Changing a nanobody against the cyanophage baseplate Pam3 plug gp18 domain-containing protein

The target is a cyanophage baseplate Pam3 plug gp18 domain-containing protein from Alphaproteobacteria.

Target sequence: MATIIPFNQSPTANFQFEATFDGKSYIVIVTWNLFGQRFYVNIYDTTGVLILSMPMIGSPDTKDISLTAGYFTTKLVYRVKSNNFEVI

Starting nanobody, numbered sequentially along the chain: QVQLVESGGGLVQAGDSLRLSCAASGRTSSISNMAWFRQAPGKEREFVAAIFWSGSATYYADSVRGRFTISKDNAKNTVNLRMNSLKSEDTAIYYCAALVGWRPIYIDDPDDYDYWGQGTQVTVSS

Every structure and every shift in binding described here is a prediction, not a measurement.

Round 1 makes S56G+W102F+P104N in the nanobody, and the result is predicted to bind far more weakly than the starting design, which remains the incumbent. Originally, S56 in CDR2 rests against target G48, while in CDR3 W102 covers target Q16 and I27, and P104 sits among target I5, F15 and F17. The variant cannot be placed reliably on the target. Putting polar asparagine into that hydrophobic cluster is a plausible cost, but the three changes cannot be judged separately.

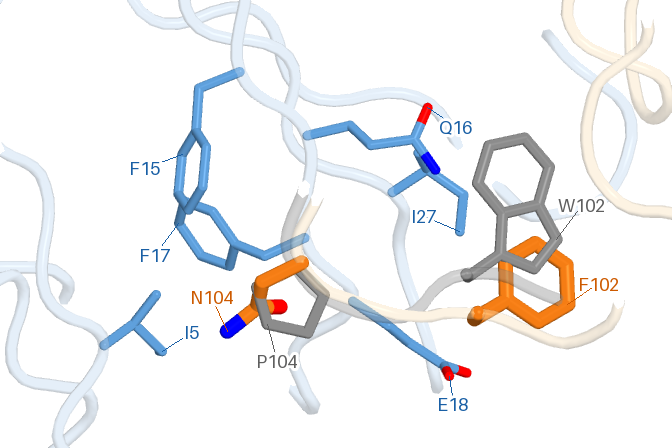
P104N and W102F near target I5, F15, Q16, F17 and I27, with old side chains in gray, new ones in orange and target residues in blue. These views use one predicted model apiece and draw its polar contacts as dashes; the text goes by what most predictions agree on, which may be fewer bonds.

Round 2, W53G+I107Y+D108M, underperforms by a wide margin in silico. In the incumbent, W53 of CDR2 lies against target I27, Y44 and G48 and hydrogen-bonds to the backbone of target T46. I107 in CDR3 touches target N14 and Q16 and pairs backbone to backbone with N14, while D108 only grazes target T12, A13 and N14. No dependable binding mode emerges. Glycine gives up the whole tryptophan side chain and tyrosine may crowd the backbone pairing, so either could contribute.

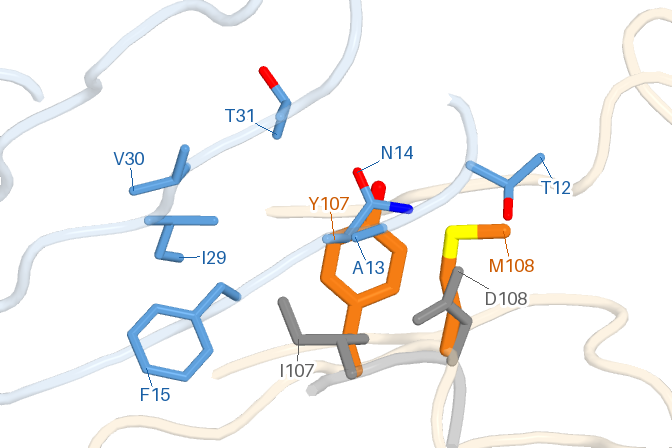
I107Y and D108M near target T12, A13, N14 and I29, with the variant laid onto the earlier design's pose.

In round 3, A57I+G101L+I105L is predicted to bind more weakly. Position 57 in CDR2 touches target Y44 as either alanine or isoleucine. In CDR3, L105 keeps both the backbone hydrogen bond and the close contact that I105 makes with target Q16. G101 only brushes Q16, and its leucine replacement finds no lasting partner. Nanobody W102 even gains a contact with target E18, so the contacts do not explain the decline.

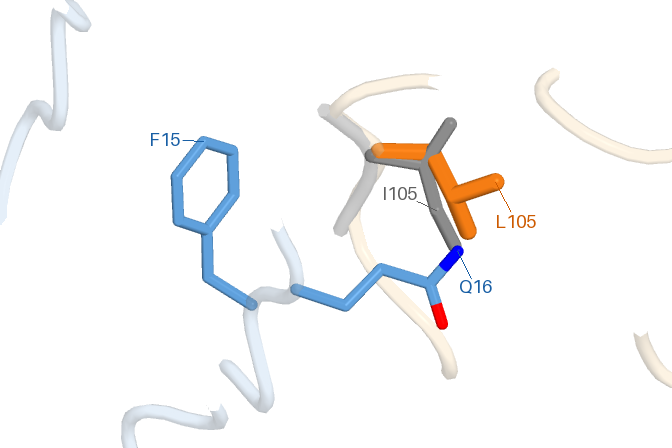
I105L beside target F15 and Q16.

Round 4 tries N33Q alone, and it underperforms in silico. N33, in CDR1, hydrogen-bonds to target Q16. Glutamine offers the same amide on a side chain one carbon longer, yet the modelled complex becomes uncertain. The extra reach may not suit the way this incumbent sits on the target.

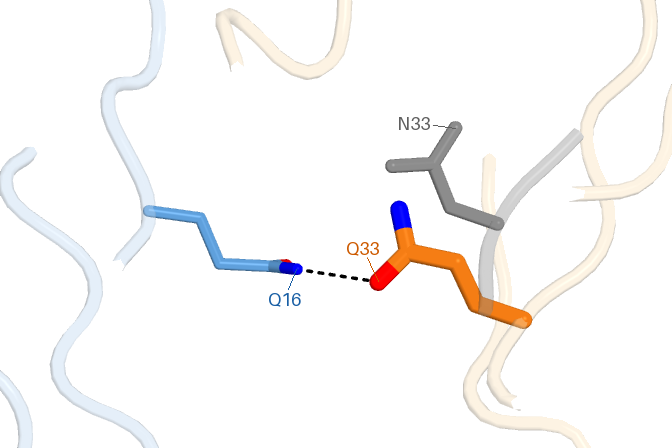
N33Q beside target Q16.

With S32P+L99N+Y106F, round 5 gives a design predicted to bind much more weakly. S32 in CDR1 and L99 in CDR3 are at the fringe of target Q16. Y106 in CDR3 is more involved, lying against target F7, A13 and F15 and hydrogen-bonding to the backbone of target N8. Phenylalanine drops the hydroxyl, while the other two changes could disturb the shapes of their loops. With no trustworthy model of the complex, the cause stays open.

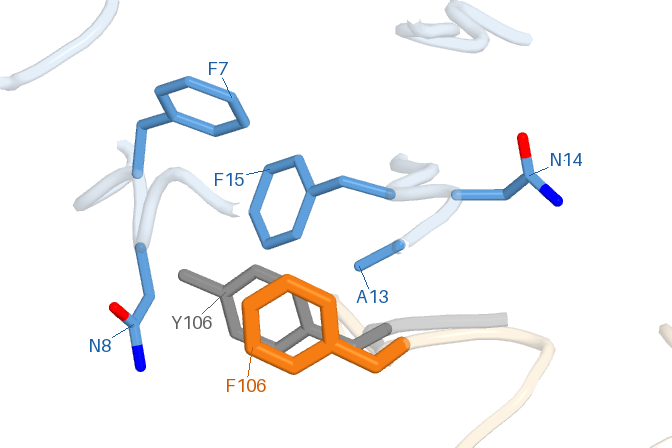
Y106F among target F7, N8, A13, N14 and F15.

Round 6 makes the single change F52R in CDR2, which heavily underperforms in silico. The phenylalanine leans on target I29, a natural pairing of nonpolar side chains. Arginine brings a charge that needs water or a polar partner. It may find neither in these surroundings, and the prediction settles on no clear arrangement. The starting design is still the incumbent.

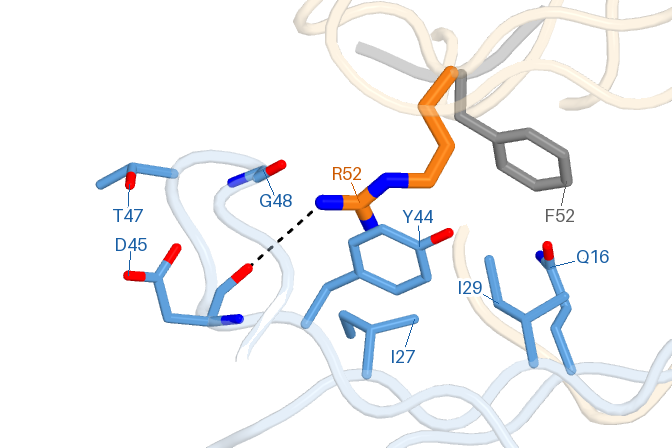
F52R near target Q16, I27, I29 and Y44.

Round 7 combines F52R+A57L+W102S, and this design is predicted to bind more tightly. The nanobody shifts on the target. R52 leaves target I29, forms a salt bridge with target E18 and lies along target I27. L57 reaches target G48 as well as Y44, the one residue alanine touched. S102 gives up the tryptophan's contacts with target Q16 and I27 and sits against E18. The shift also costs the contacts of nanobody Y59 with target T31 and of I105 with target Q16, along with Y106's hydrogen bond to target N8.

Since F52R alone underperforms, its value evidently depends on its neighbors. One reading is that removing the bulky tryptophan lets arginine reach the glutamate, although the part played by L57 is not isolated. All three changes pass into the new incumbent.

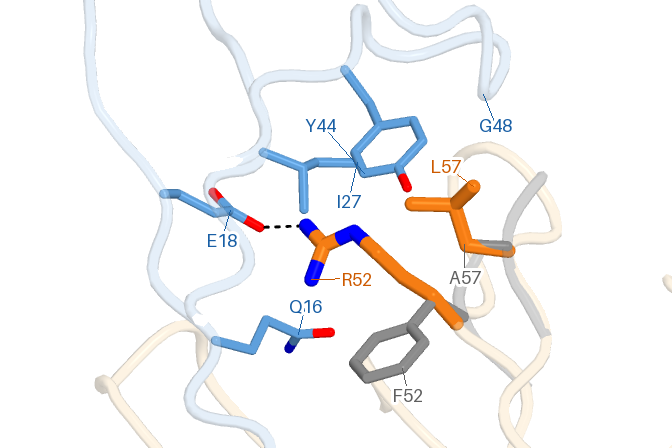
F52R and A57L near target E18, I27, Y44 and G48, with the old binder laid onto the new pose.

Round 8 returns to N33Q, which now outperforms the incumbent in silico and is kept. Q33 hydrogen-bonds to target Q16, as N33 does. Elsewhere, nanobody I107 gains a contact with target I29, while R52 loses its contact with target I27. The longer amide may suit the shifted binding mode better than the original one. A comparison with round 4 shows why a change can be worth testing again once its surroundings have moved.

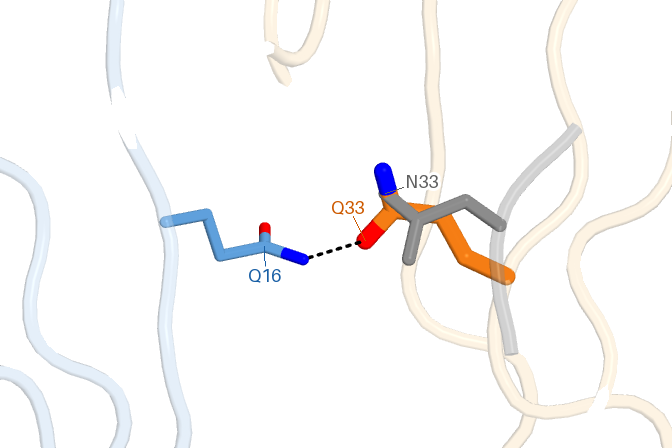
N33Q next to target Q16.

Round 9, Q33N+R52F+L57P, is predicted to bind far more weakly. N33 still hydrogen-bonds to target Q16, but F52 trades the salt bridge with target E18 for contact with target I27. Where L57 spans target I27, Y44 and G48, proline reaches only Y44. Nanobody Y59 switches its hydrogen bond from target Q16 to Y44, S102 gains one to E18, and I107 loses target I29. The new hydrogen bonds apparently do not make up for the lost charge pair and nonpolar coverage, and the incumbent stands.

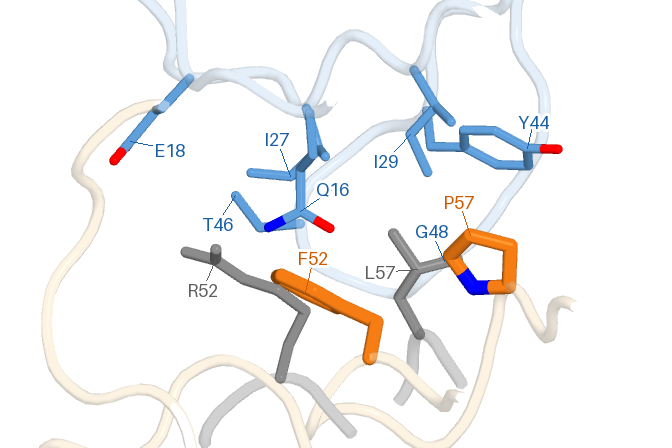
L57P and R52F near target E18, I27, I29, Y44 and G48.

In round 10, S56G+Y59W+Y106L outperforms the incumbent in silico. S56 only skims target T46 and T47, so little is surrendered when glycine makes no regular contact. W59 in CDR2 keeps the tyrosine's contact with target I29 and rests against target Q16 instead of hydrogen-bonding to it. L106 retains target S10, A13 and F15 and exchanges F7 for N8. Nanobody D108 also gains a hydrogen bond to the backbone of target N14. The broader ring at 59 and a more compact residue at 106 may let both loops settle closer, but the credit belongs to the set, and all three changes join the incumbent.

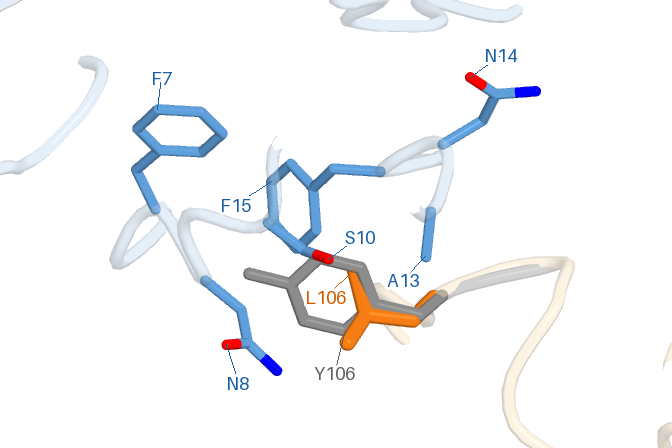
Y106L among target F7, N8, S10, A13, N14 and F15.

Round 11 applies L57V+I105A+L106M, and the variant is predicted to bind much more weakly. V57 holds target Y44 and G48 but falls short of I27. A105 keeps the backbone hydrogen bond with target Q16 while losing the isoleucine's close contact with it. M106 exchanges target S10 for N14. Nanobody D108 gains a hydrogen bond to target N14, and S102 loses touch with target E18. Trimming two hydrophobic side chains probably leaves the interface less well filled.

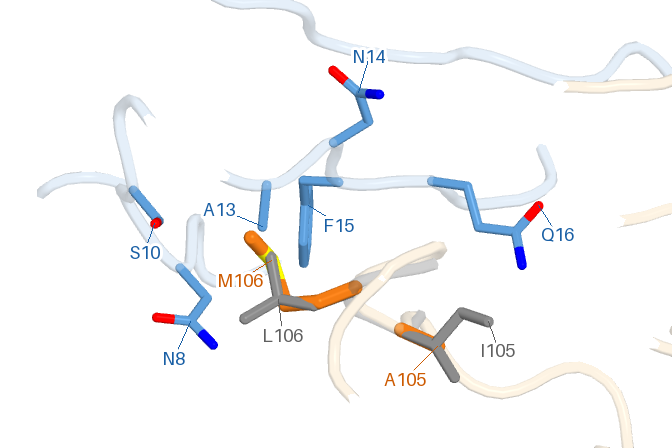
L106M and I105A near target N8, S10, A13, N14, F15 and Q16.

Round 12 tests G55Y in CDR2, which underperforms in silico. The glycine hardly meets target T46 and T47, whereas tyrosine lies against target I27 and T46. Added contact thus fails to help, and the contacts alone do not say why. Glycine can adopt backbone angles that are costly for other residues, and this loop may rely on that freedom.

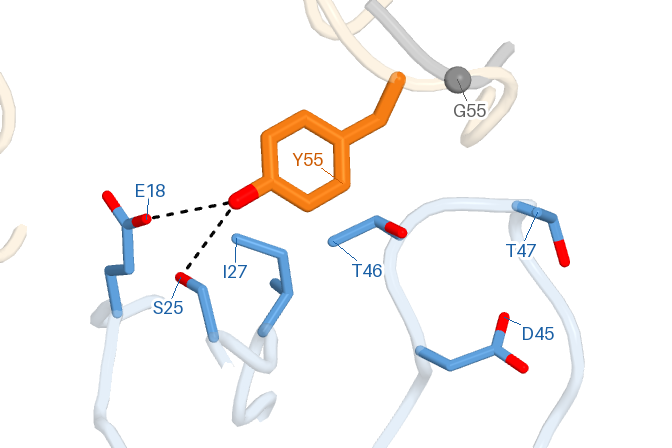
G55Y near target I27, T46 and T47.

D108L, in round 13, is predicted to bind far more weakly. In the incumbent, D108 touches target A13 and hydrogen-bonds to the backbone of target N14. Leucine has a similar branched shape but no side-chain oxygen to accept a hydrogen bond, and the variant has no convincing placement on the target. This suggests that the aspartate's polar tip matters, whether for holding the target loop or for shaping CDR3.

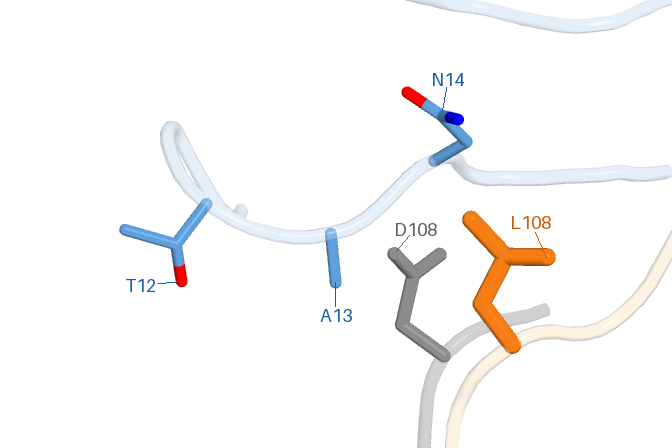
D108L near target T12, A13 and N14, with the variant laid onto the earlier design's pose.

Round 14 brings S102T+P104L+D108Y and underperforms sharply in silico. The changes disturb S102 against target E18, P104 among target I5, F15 and F17, and D108 at target A13 and N14. Again the prediction cannot fix where the nanobody sits. Losing the aspartate could be enough, given round 13, so this result says little about threonine at 102 or leucine at 104 on their own.

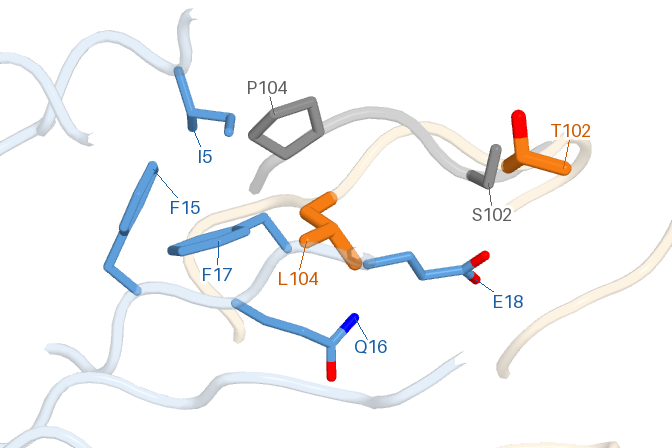
P104L and S102T near target I5, F15, Q16, F17 and E18, with the variant laid onto the earlier design's pose.

In round 15, I105R is predicted to bind much more weakly. The backbone hydrogen bond with target Q16 survives, but arginine does not nestle against Q16 as isoleucine does, and nanobody S102 loses target E18. The same two contacts disappear in the variant carrying I105A. Backbone pairing alone therefore seems insufficient, and isoleucine, whose branched shape favors an extended backbone, may help hold this stretch of CDR3 in place.

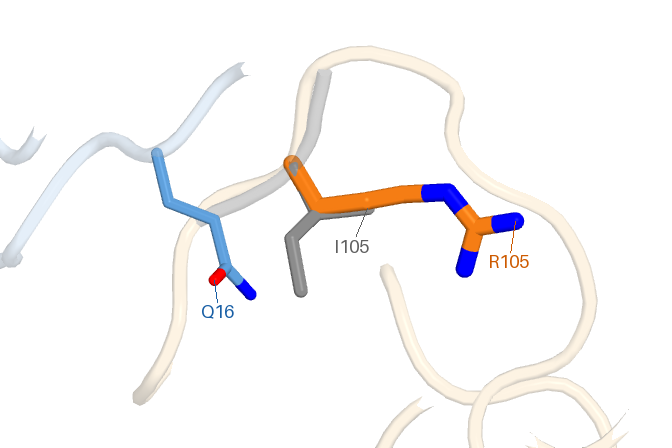
I105R beside target Q16.

Round 16 makes L106V, which underperforms in silico. Leucine reaches target N8, S10, A13 and F15, but valine, one carbon smaller, keeps only N8 and A13. The hydrogen bond from nanobody D108 to the backbone of target N14 goes too. Valine appears too short to fill this site and steady the neighboring part of the loop.

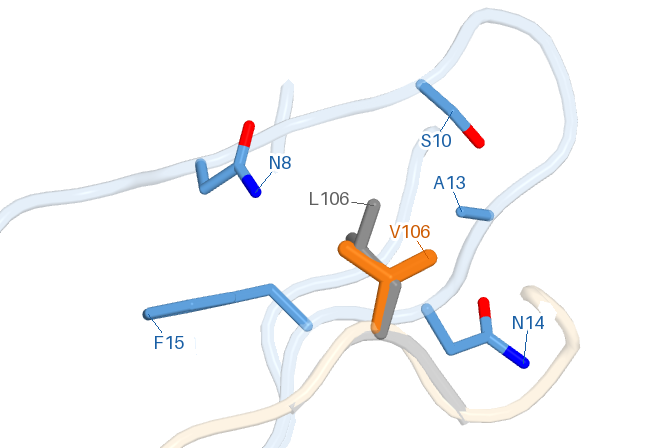
L106V among target N8, S10, A13, N14 and F15.

The best design overall is the incumbent from round 10, carrying N33Q+F52R+S56G+A57L+Y59W+W102S+Y106L. It is predicted to bind far more tightly than the starting nanobody, and its interface is modelled with confidence.

Final nanobody sequence: QVQLVESGGGLVQAGDSLRLSCAASGRTSSISQMAWFRQAPGKEREFVAAIRWSGGLTWYADSVRGRFTISKDNAKNTVNLRMNSLKSEDTAIYYCAALVGSRPILIDDPDDYDYWGQGTQVTVSS

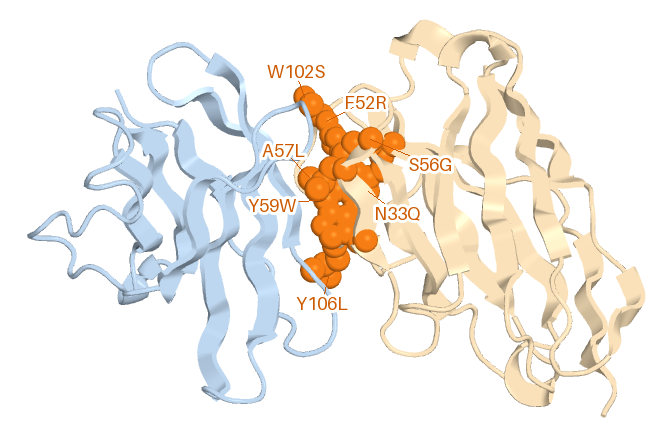
The whole final complex, with the target in pale blue, the nanobody in pale orange and the side chains that differ from the start as orange spheres.

Against this target, the predictions favor a CDR3 that runs alongside target N14 to Q16, with backbone hydrogen bonds from nanobody I105 and I107. Around that pairing they favor proline at 104 against target I5, F15 and F17, isoleucine at 105 against Q16, leucine at 106 reaching S10 and F15, and aspartate at 108 bonding to the N14 backbone. P104 and I107 are only ever replaced alongside other residues, so their individual importance is less certain.

In the other loops, the predictions favor leucine at 57 across target I27, Y44 and G48, and tryptophan at 59 over target Q16 and I29. Arginine at 52 pairs with target E18 and glutamine at 33 with target Q16, but both are favored only in the shifted binding mode that comes with L57 and the small S102. The changes to avoid, by these predictions, are shortening the hydrophobic side chains at 57, 105 and 106, putting arginine at 105, swapping D108 for a hydrophobic residue, and replacing G55 with a bulky ring simply to add contact.